A nanobody against an MpsC domain protein

The starting design is a nanobody that sits across a set of target strands, using all its CDR loops and some framework. Its target is a Na+-translocating membrane potential-generating system MpsC domain-containing protein from Spirochaetota. Structures and binding changes here are computed, not measured in the lab.

Target sequence: MKSDAAQLMRVAEEVLKYFYIRGSRSVKVSYDFGEERSFCAVSAKDILLEAKDEAYLRHVFDGPVQPEIANYYGTLVGRRRDELEMELVGTMAELEDLQNEEGLGVVLVLSRREMEYRSAHKK

Starting nanobody sequence: QVQLQESGGGLVQPGGSLRLSCAASGSILYLLISGWYRQTPGNQRELVATIVGPDLTLYADSLKGRFTISRENAENTVYLQMNSLKPEDTAIYYCKYFVLTDGGDREEYWGQGTQVTVSS

Numbering is sequential along each chain, not an antibody scheme. The binder's Y30, L32 and L100 gather around target F39. CDR2 covers target K28, S30 to D32, A41, L104 and V107, while binder D61 pairs with target K45 and binder R106 with target E96. All substitutions are in the binder.

Problem: How does T57I alter the way the binder recognises the target?

Solution: Predicted recognition worsens. T57 in CDR2 has no stable target contact, and the isoleucine design cannot be placed reliably. The contacts do not explain the loss.

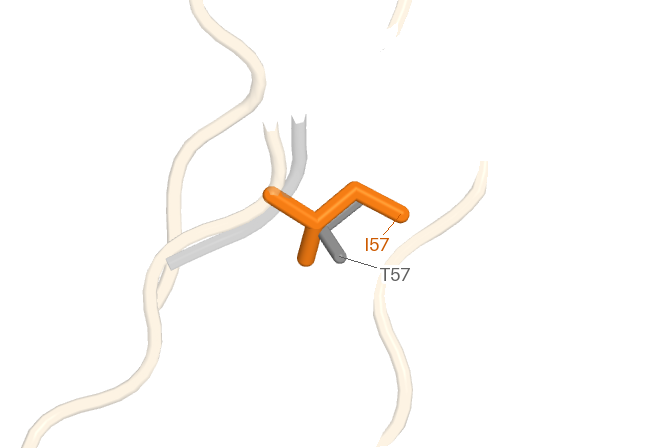
T57I overlaid on the earlier pose, with the old side chain gray and the new one orange; no target residues, blue in these close-ups, are near enough to draw. Dashes in these pictures mark polar contacts in a single prediction; only those that persist from model to model count as bonds in the text.

Problem: The claim is that Y30R+P54A+L100K binds better than the working design. Agree or disagree?

Solution: Disagree; it is predicted to bind worse. Y30 and L100 rest against target F39, and P54 against target S30, Y31 and D32. No dependable pose remains. Charges beside an aromatic ring may be costly, but the substitutions cannot be judged separately here.

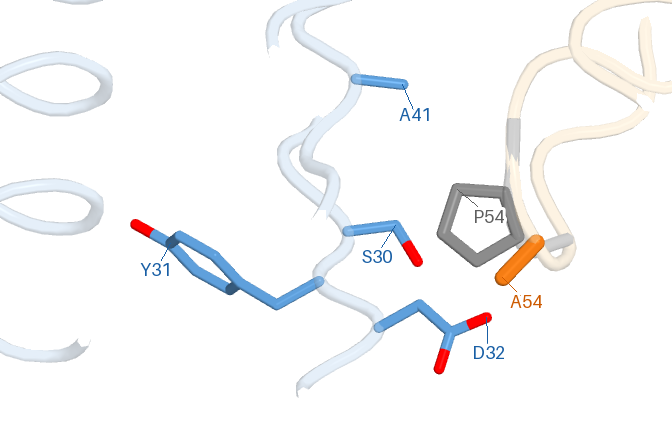
P54A overlaid on the earlier pose, with target S30, Y31, D32 and A41.

Problem: Does D55E+Y59L+R106M make this a better binder?

Solution: No, a worse one is predicted, with an uncertain pose. D55 hydrogen-bonds to target S30, and Y59 makes a backbone hydrogen bond with target K45. R106 bonds to the backbone of target L95 and E96 and forms a salt bridge with E96. Methionine cannot replace those interactions, making it a plausible contributor.

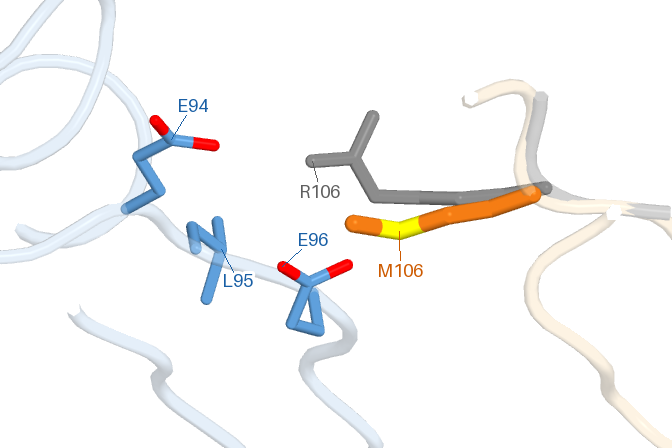
R106M overlaid on the earlier pose, with target E94, L95 and E96.

Problem: Can you tell whether L58M+L100M+R106M damages the interface?

Solution: Yes, predicted binding suffers, and no clear pose emerges. L58 lies against target L104, and L100 against target F39. Methionine keeps both positions hydrophobic but is more flexible, and at 106 it removes the charge facing target E96. Any of these could matter.

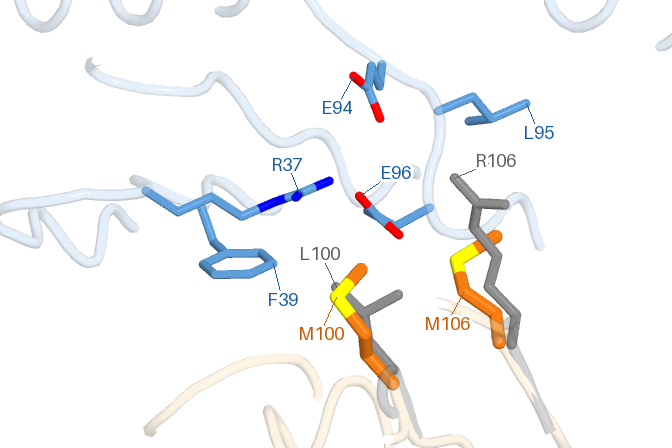
R106M and L100M overlaid on the earlier pose, with target R37, F39 and E94 to E96.

Problem: Is Y30R+D55N+L58D expected to enhance or reduce affinity?

Solution: It is expected to reduce it, and the binder's placement becomes unreliable. The design puts charges where Y30 meets target F39 and L58 meets target L104, and neutralises the hydrogen-bond partner of target S30. Charges probably suit those nonpolar contacts poorly, though no substitution is isolated.

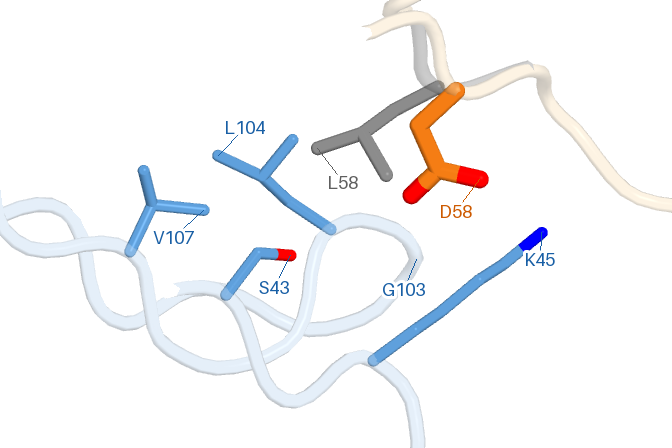
L58D overlaid on the earlier pose, with target S43, K45, G103, L104 and V107.

Problem: How does D55G change recognition of the target?

Solution: Modelled recognition worsens, leaving no trustworthy pose. Glycine removes the side chain that hydrogen-bonds to target S30 and may loosen CDR2. Since this substitution comes alone, it suggests that the aspartate itself is useful.

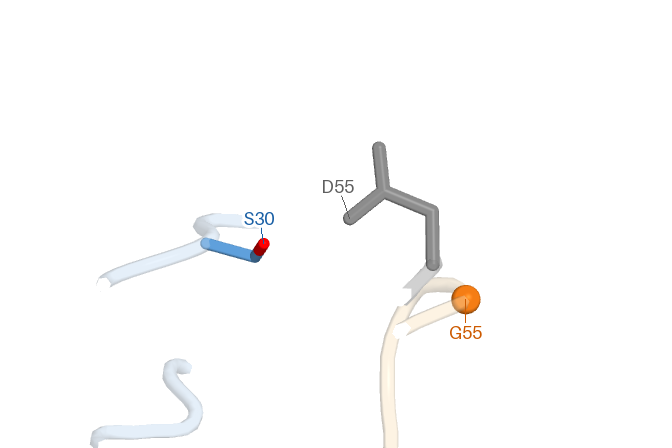
D55G shown with target S30.

Problem: P54E is claimed to bind better than the working design. Agree or disagree?

Solution: Disagree; weaker binding is predicted, without a settled pose. P54 lies against target S30, Y31 and D32, so glutamate would bring a negative charge close to an aspartate. Repulsion is a reasonable inference.

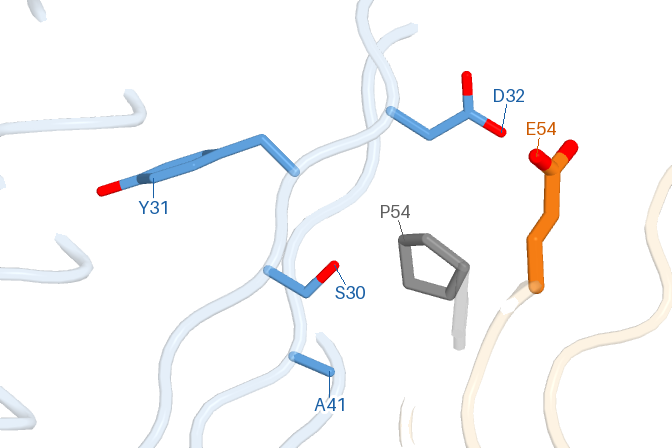
P54E overlaid on the earlier pose, with target S30, Y31, D32 and A41.

Problem: Does I33Q make the nanobody a better binder?

Solution: Yes, it is predicted to. I33 in CDR1 presses against target Q99, whereas Q33 only grazes it. An amide may suit this polar neighbour better than a hydrocarbon does, although so faint a contact does not explain the gain. I33Q enters the working design.

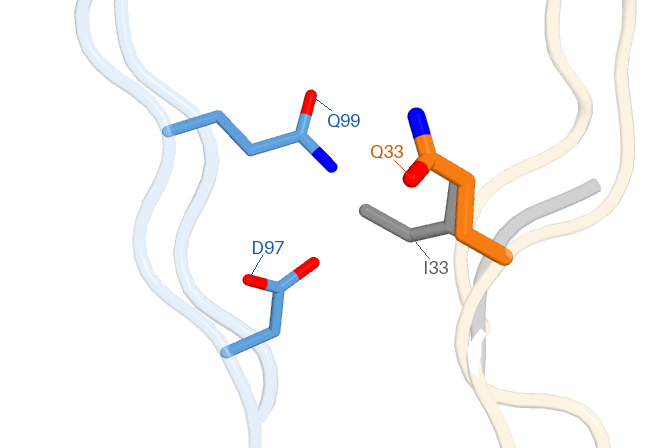
I33Q shown with target D97 and Q99.

Problem: Could you say whether Y30R damages the interface?

Solution: Yes, predicted binding suffers greatly. In the working design, Y30 in CDR1 lies against target F39 and D32 and hydrogen-bonds to D32. Arginine might pair with that aspartate, yet no credible pose is found. The aromatic ring and its hydroxyl seem more valuable than an opposite charge.

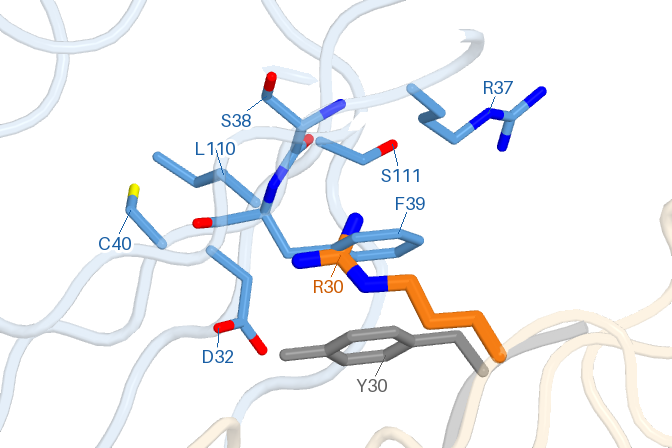
Y30R overlaid on the earlier pose, with target residues including D32, R37 and F39.

Problem: Is L100K expected to be affinity-enhancing or affinity-reducing?

Solution: It is expected to be strongly reducing, and the pose becomes uncertain. L100 in CDR3 gives target F39 a branched, nonpolar partner. Lysine probably covers the ring less well, and its charge is costly to bury.

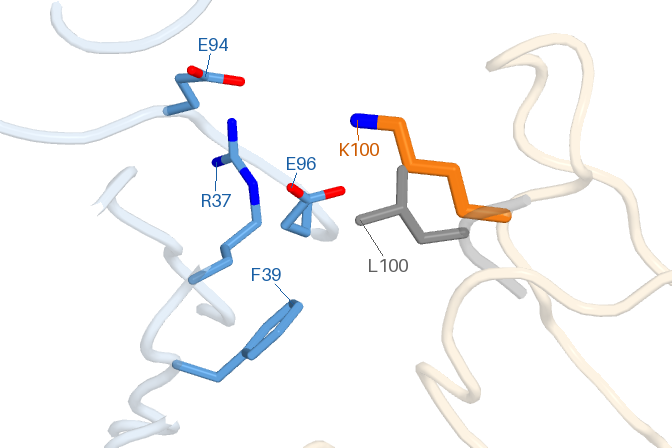
L100K shown with target R37, F39, E94 and E96.

Problem: How does Y30K affect recognition of the target?

Solution: Predicted recognition worsens sharply, with no reliable placement. Like arginine, lysine lacks the ring that meets target F39 and the hydroxyl that bonds to target D32. This supports the idea that positive charge cannot stand in for tyrosine here.

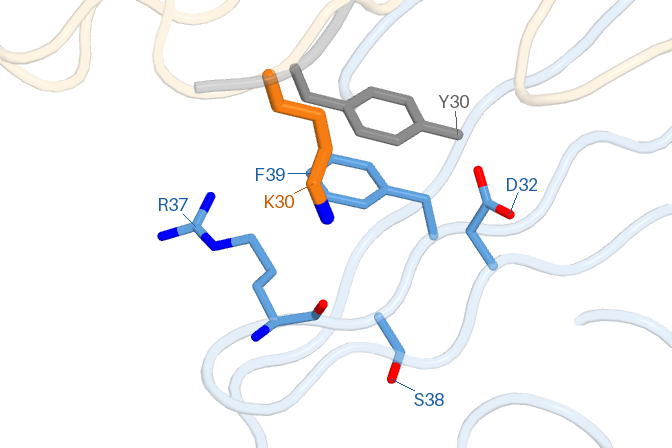
Y30K overlaid on the earlier pose, with target D32, R37, S38 and F39.

Problem: The claim is that L58I binds better than the working design. Agree or disagree?

Solution: Agree, it is predicted to bind better. Isoleucine keeps this CDR2 position's contact with target L104 and also touches target K45, while binder framework residue Y37 gains a hydrogen bond to target E101. Branching nearer the backbone may give a better fit while preserving the hydrophobic contact. L58I joins I33Q in the working design.

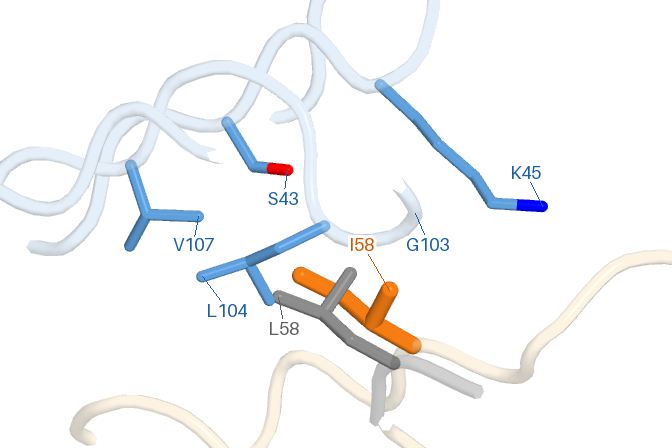
L58I shown with target S43, K45, G103, L104 and V107.

Problem: Does P54Q make this a better binder?

Solution: No, predicted binding is about the same. Glutamine keeps contact with target D32 but loses target S30 and Y31. Elsewhere, binder Y30 settles against target D32, binder L32 reaches target V109, and Q33 hydrogen-bonds to target Q99, which may compensate. Tolerance of this neutral amide suggests that glutamate's problem is its charge. The working design keeps P54.

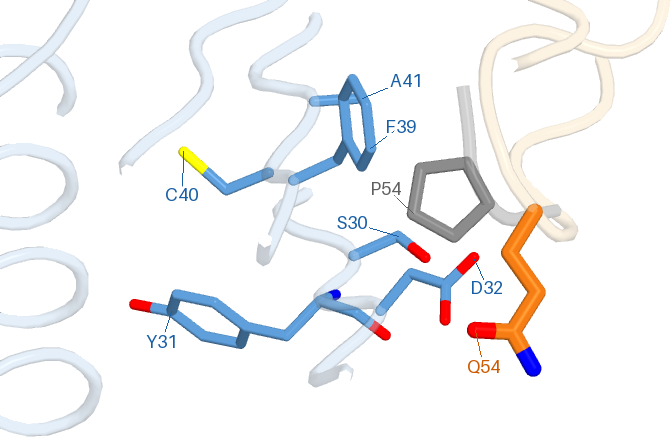
P54Q shown with target S30 to D32 and F39 to A41.

Problem: Can you tell whether Y59E+F98G+L100P harms the interface?

Solution: Yes, binding is predicted to suffer. E59 retains the backbone hydrogen bond with target K45, but position 98 loses target D97 and position 100 loses target F39. R106 also loses its packing and salt bridge with target E96. New contacts from binder Y30, L32 and Q33 to target E96, D97 and Q99, respectively, do not make up for this. Glycine and proline may disturb CDR3, though neither is tested alone.

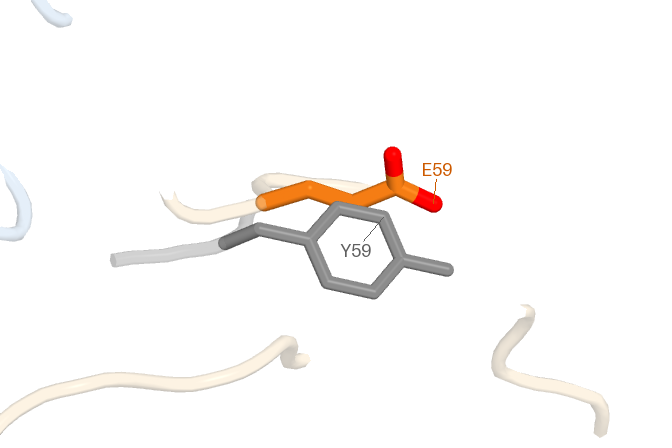
Y59E, with no target residue near enough to draw.

Problem: Is P54A+F98R+G103R expected to enhance or reduce affinity?

Solution: It is expected to enhance it. F98 simply rests on target D97, whereas R98 forms a salt bridge with it and lies against target Q99. A54 retains only target D32, and binder position 103 has no lasting contact before or after. Binder L32 gains contact with target V109, Q33 bonds to target Q99, and Y37 settles against target E101. The salt bridge is an appealing explanation, but credit belongs to the combination, which is carried into the working design.

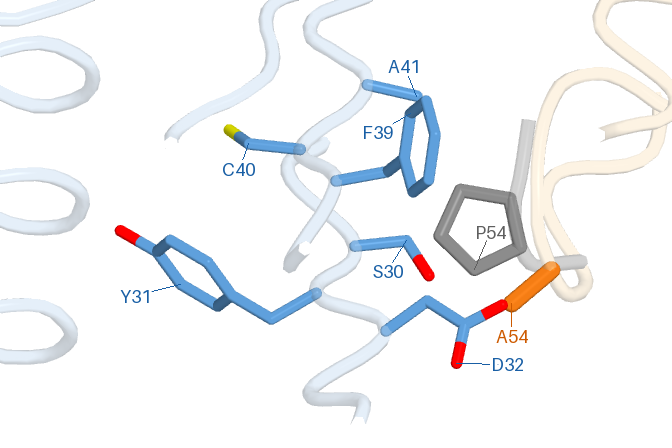
P54A shown with target S30 to D32 and F39 to A41.

Problem: How does Y30R alter recognition in this working design?

Solution: Modelled recognition is far worse, and the pose is again unresolved. Y30 still bonds to target D32 and rests on target F39. The gains elsewhere apparently cannot cover for its loss.

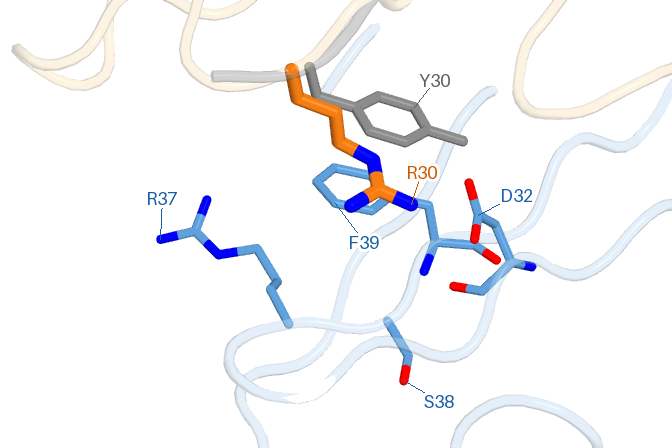
Y30R overlaid on the earlier pose, with target D32, R37, S38 and F39.

Problem: Y30T+D55F+R98P is claimed to bind better than the working design. Agree or disagree?

Solution: Disagree; it is predicted to bind much worse, with no convincing pose. Threonine lacks the ring that meets target F39 and probably the reach to target D32. Phenylalanine cannot replace the hydrogen bond to target S30, nor proline the salt bridge with target D97. Their separate costs are unknown.

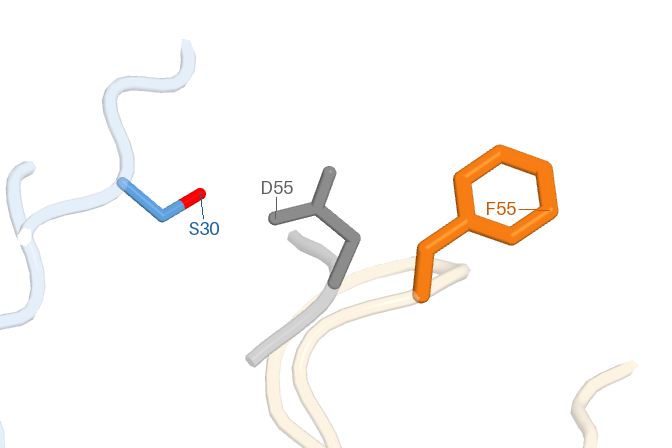
D55F overlaid on the earlier pose, with target S30.

The best design overall carries I33Q+P54A+L58I+F98R+G103R. Its interface is modelled with confidence, and it is predicted to bind far better than the starting design.

Final nanobody sequence: QVQLQESGGGLVQPGGSLRLSCAASGSILYLLQSGWYRQTPGNQRELVATIVGADLTIYADSLKGRFTISRENAENTVYLQMNSLKPEDTAIYYCKYRVLTDRGDREEYWGQGTQVTVSS

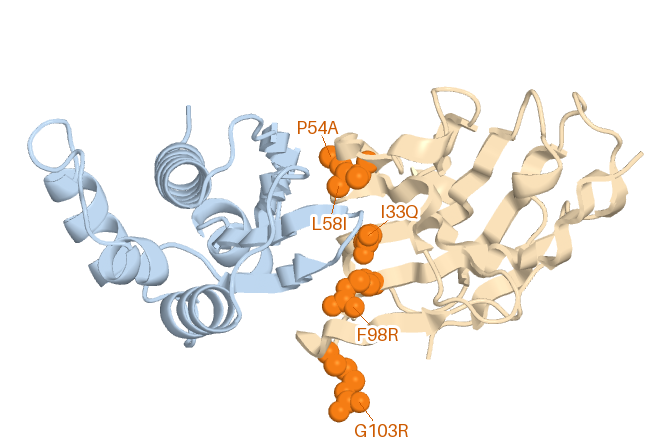
The whole final complex, with the target pale blue, the binder pale orange and side chains that differ from the start as orange spheres.

Against this target, the predictions favor aromatic and nonpolar cover for target F39, supplied by binder Y30 and L100, with the tyrosine also bonding to target D32. In CDR2 they favor aspartate at 55 for target S30, isoleucine at 58 for target L104, and a neutral residue at 54. Binder L32, L47, V52 and L56 add nonpolar packing, and D61 pairs with target K45, though none is varied here.

Along the acidic and polar stretch from target E96 to E101, the predictions favor complementary partners: binder R106 for E96, R98 for D97, Q33 and K96 for Q99, and Y37 for E101. Of these, only Q33 is supported by a single substitution. The changes to avoid are positive charge at binder 30 or 100, glutamate at 54, glycine at 55 and isoleucine at 57, with more tentative evidence against removing R106 or putting glycine or proline at 98 and proline at 100.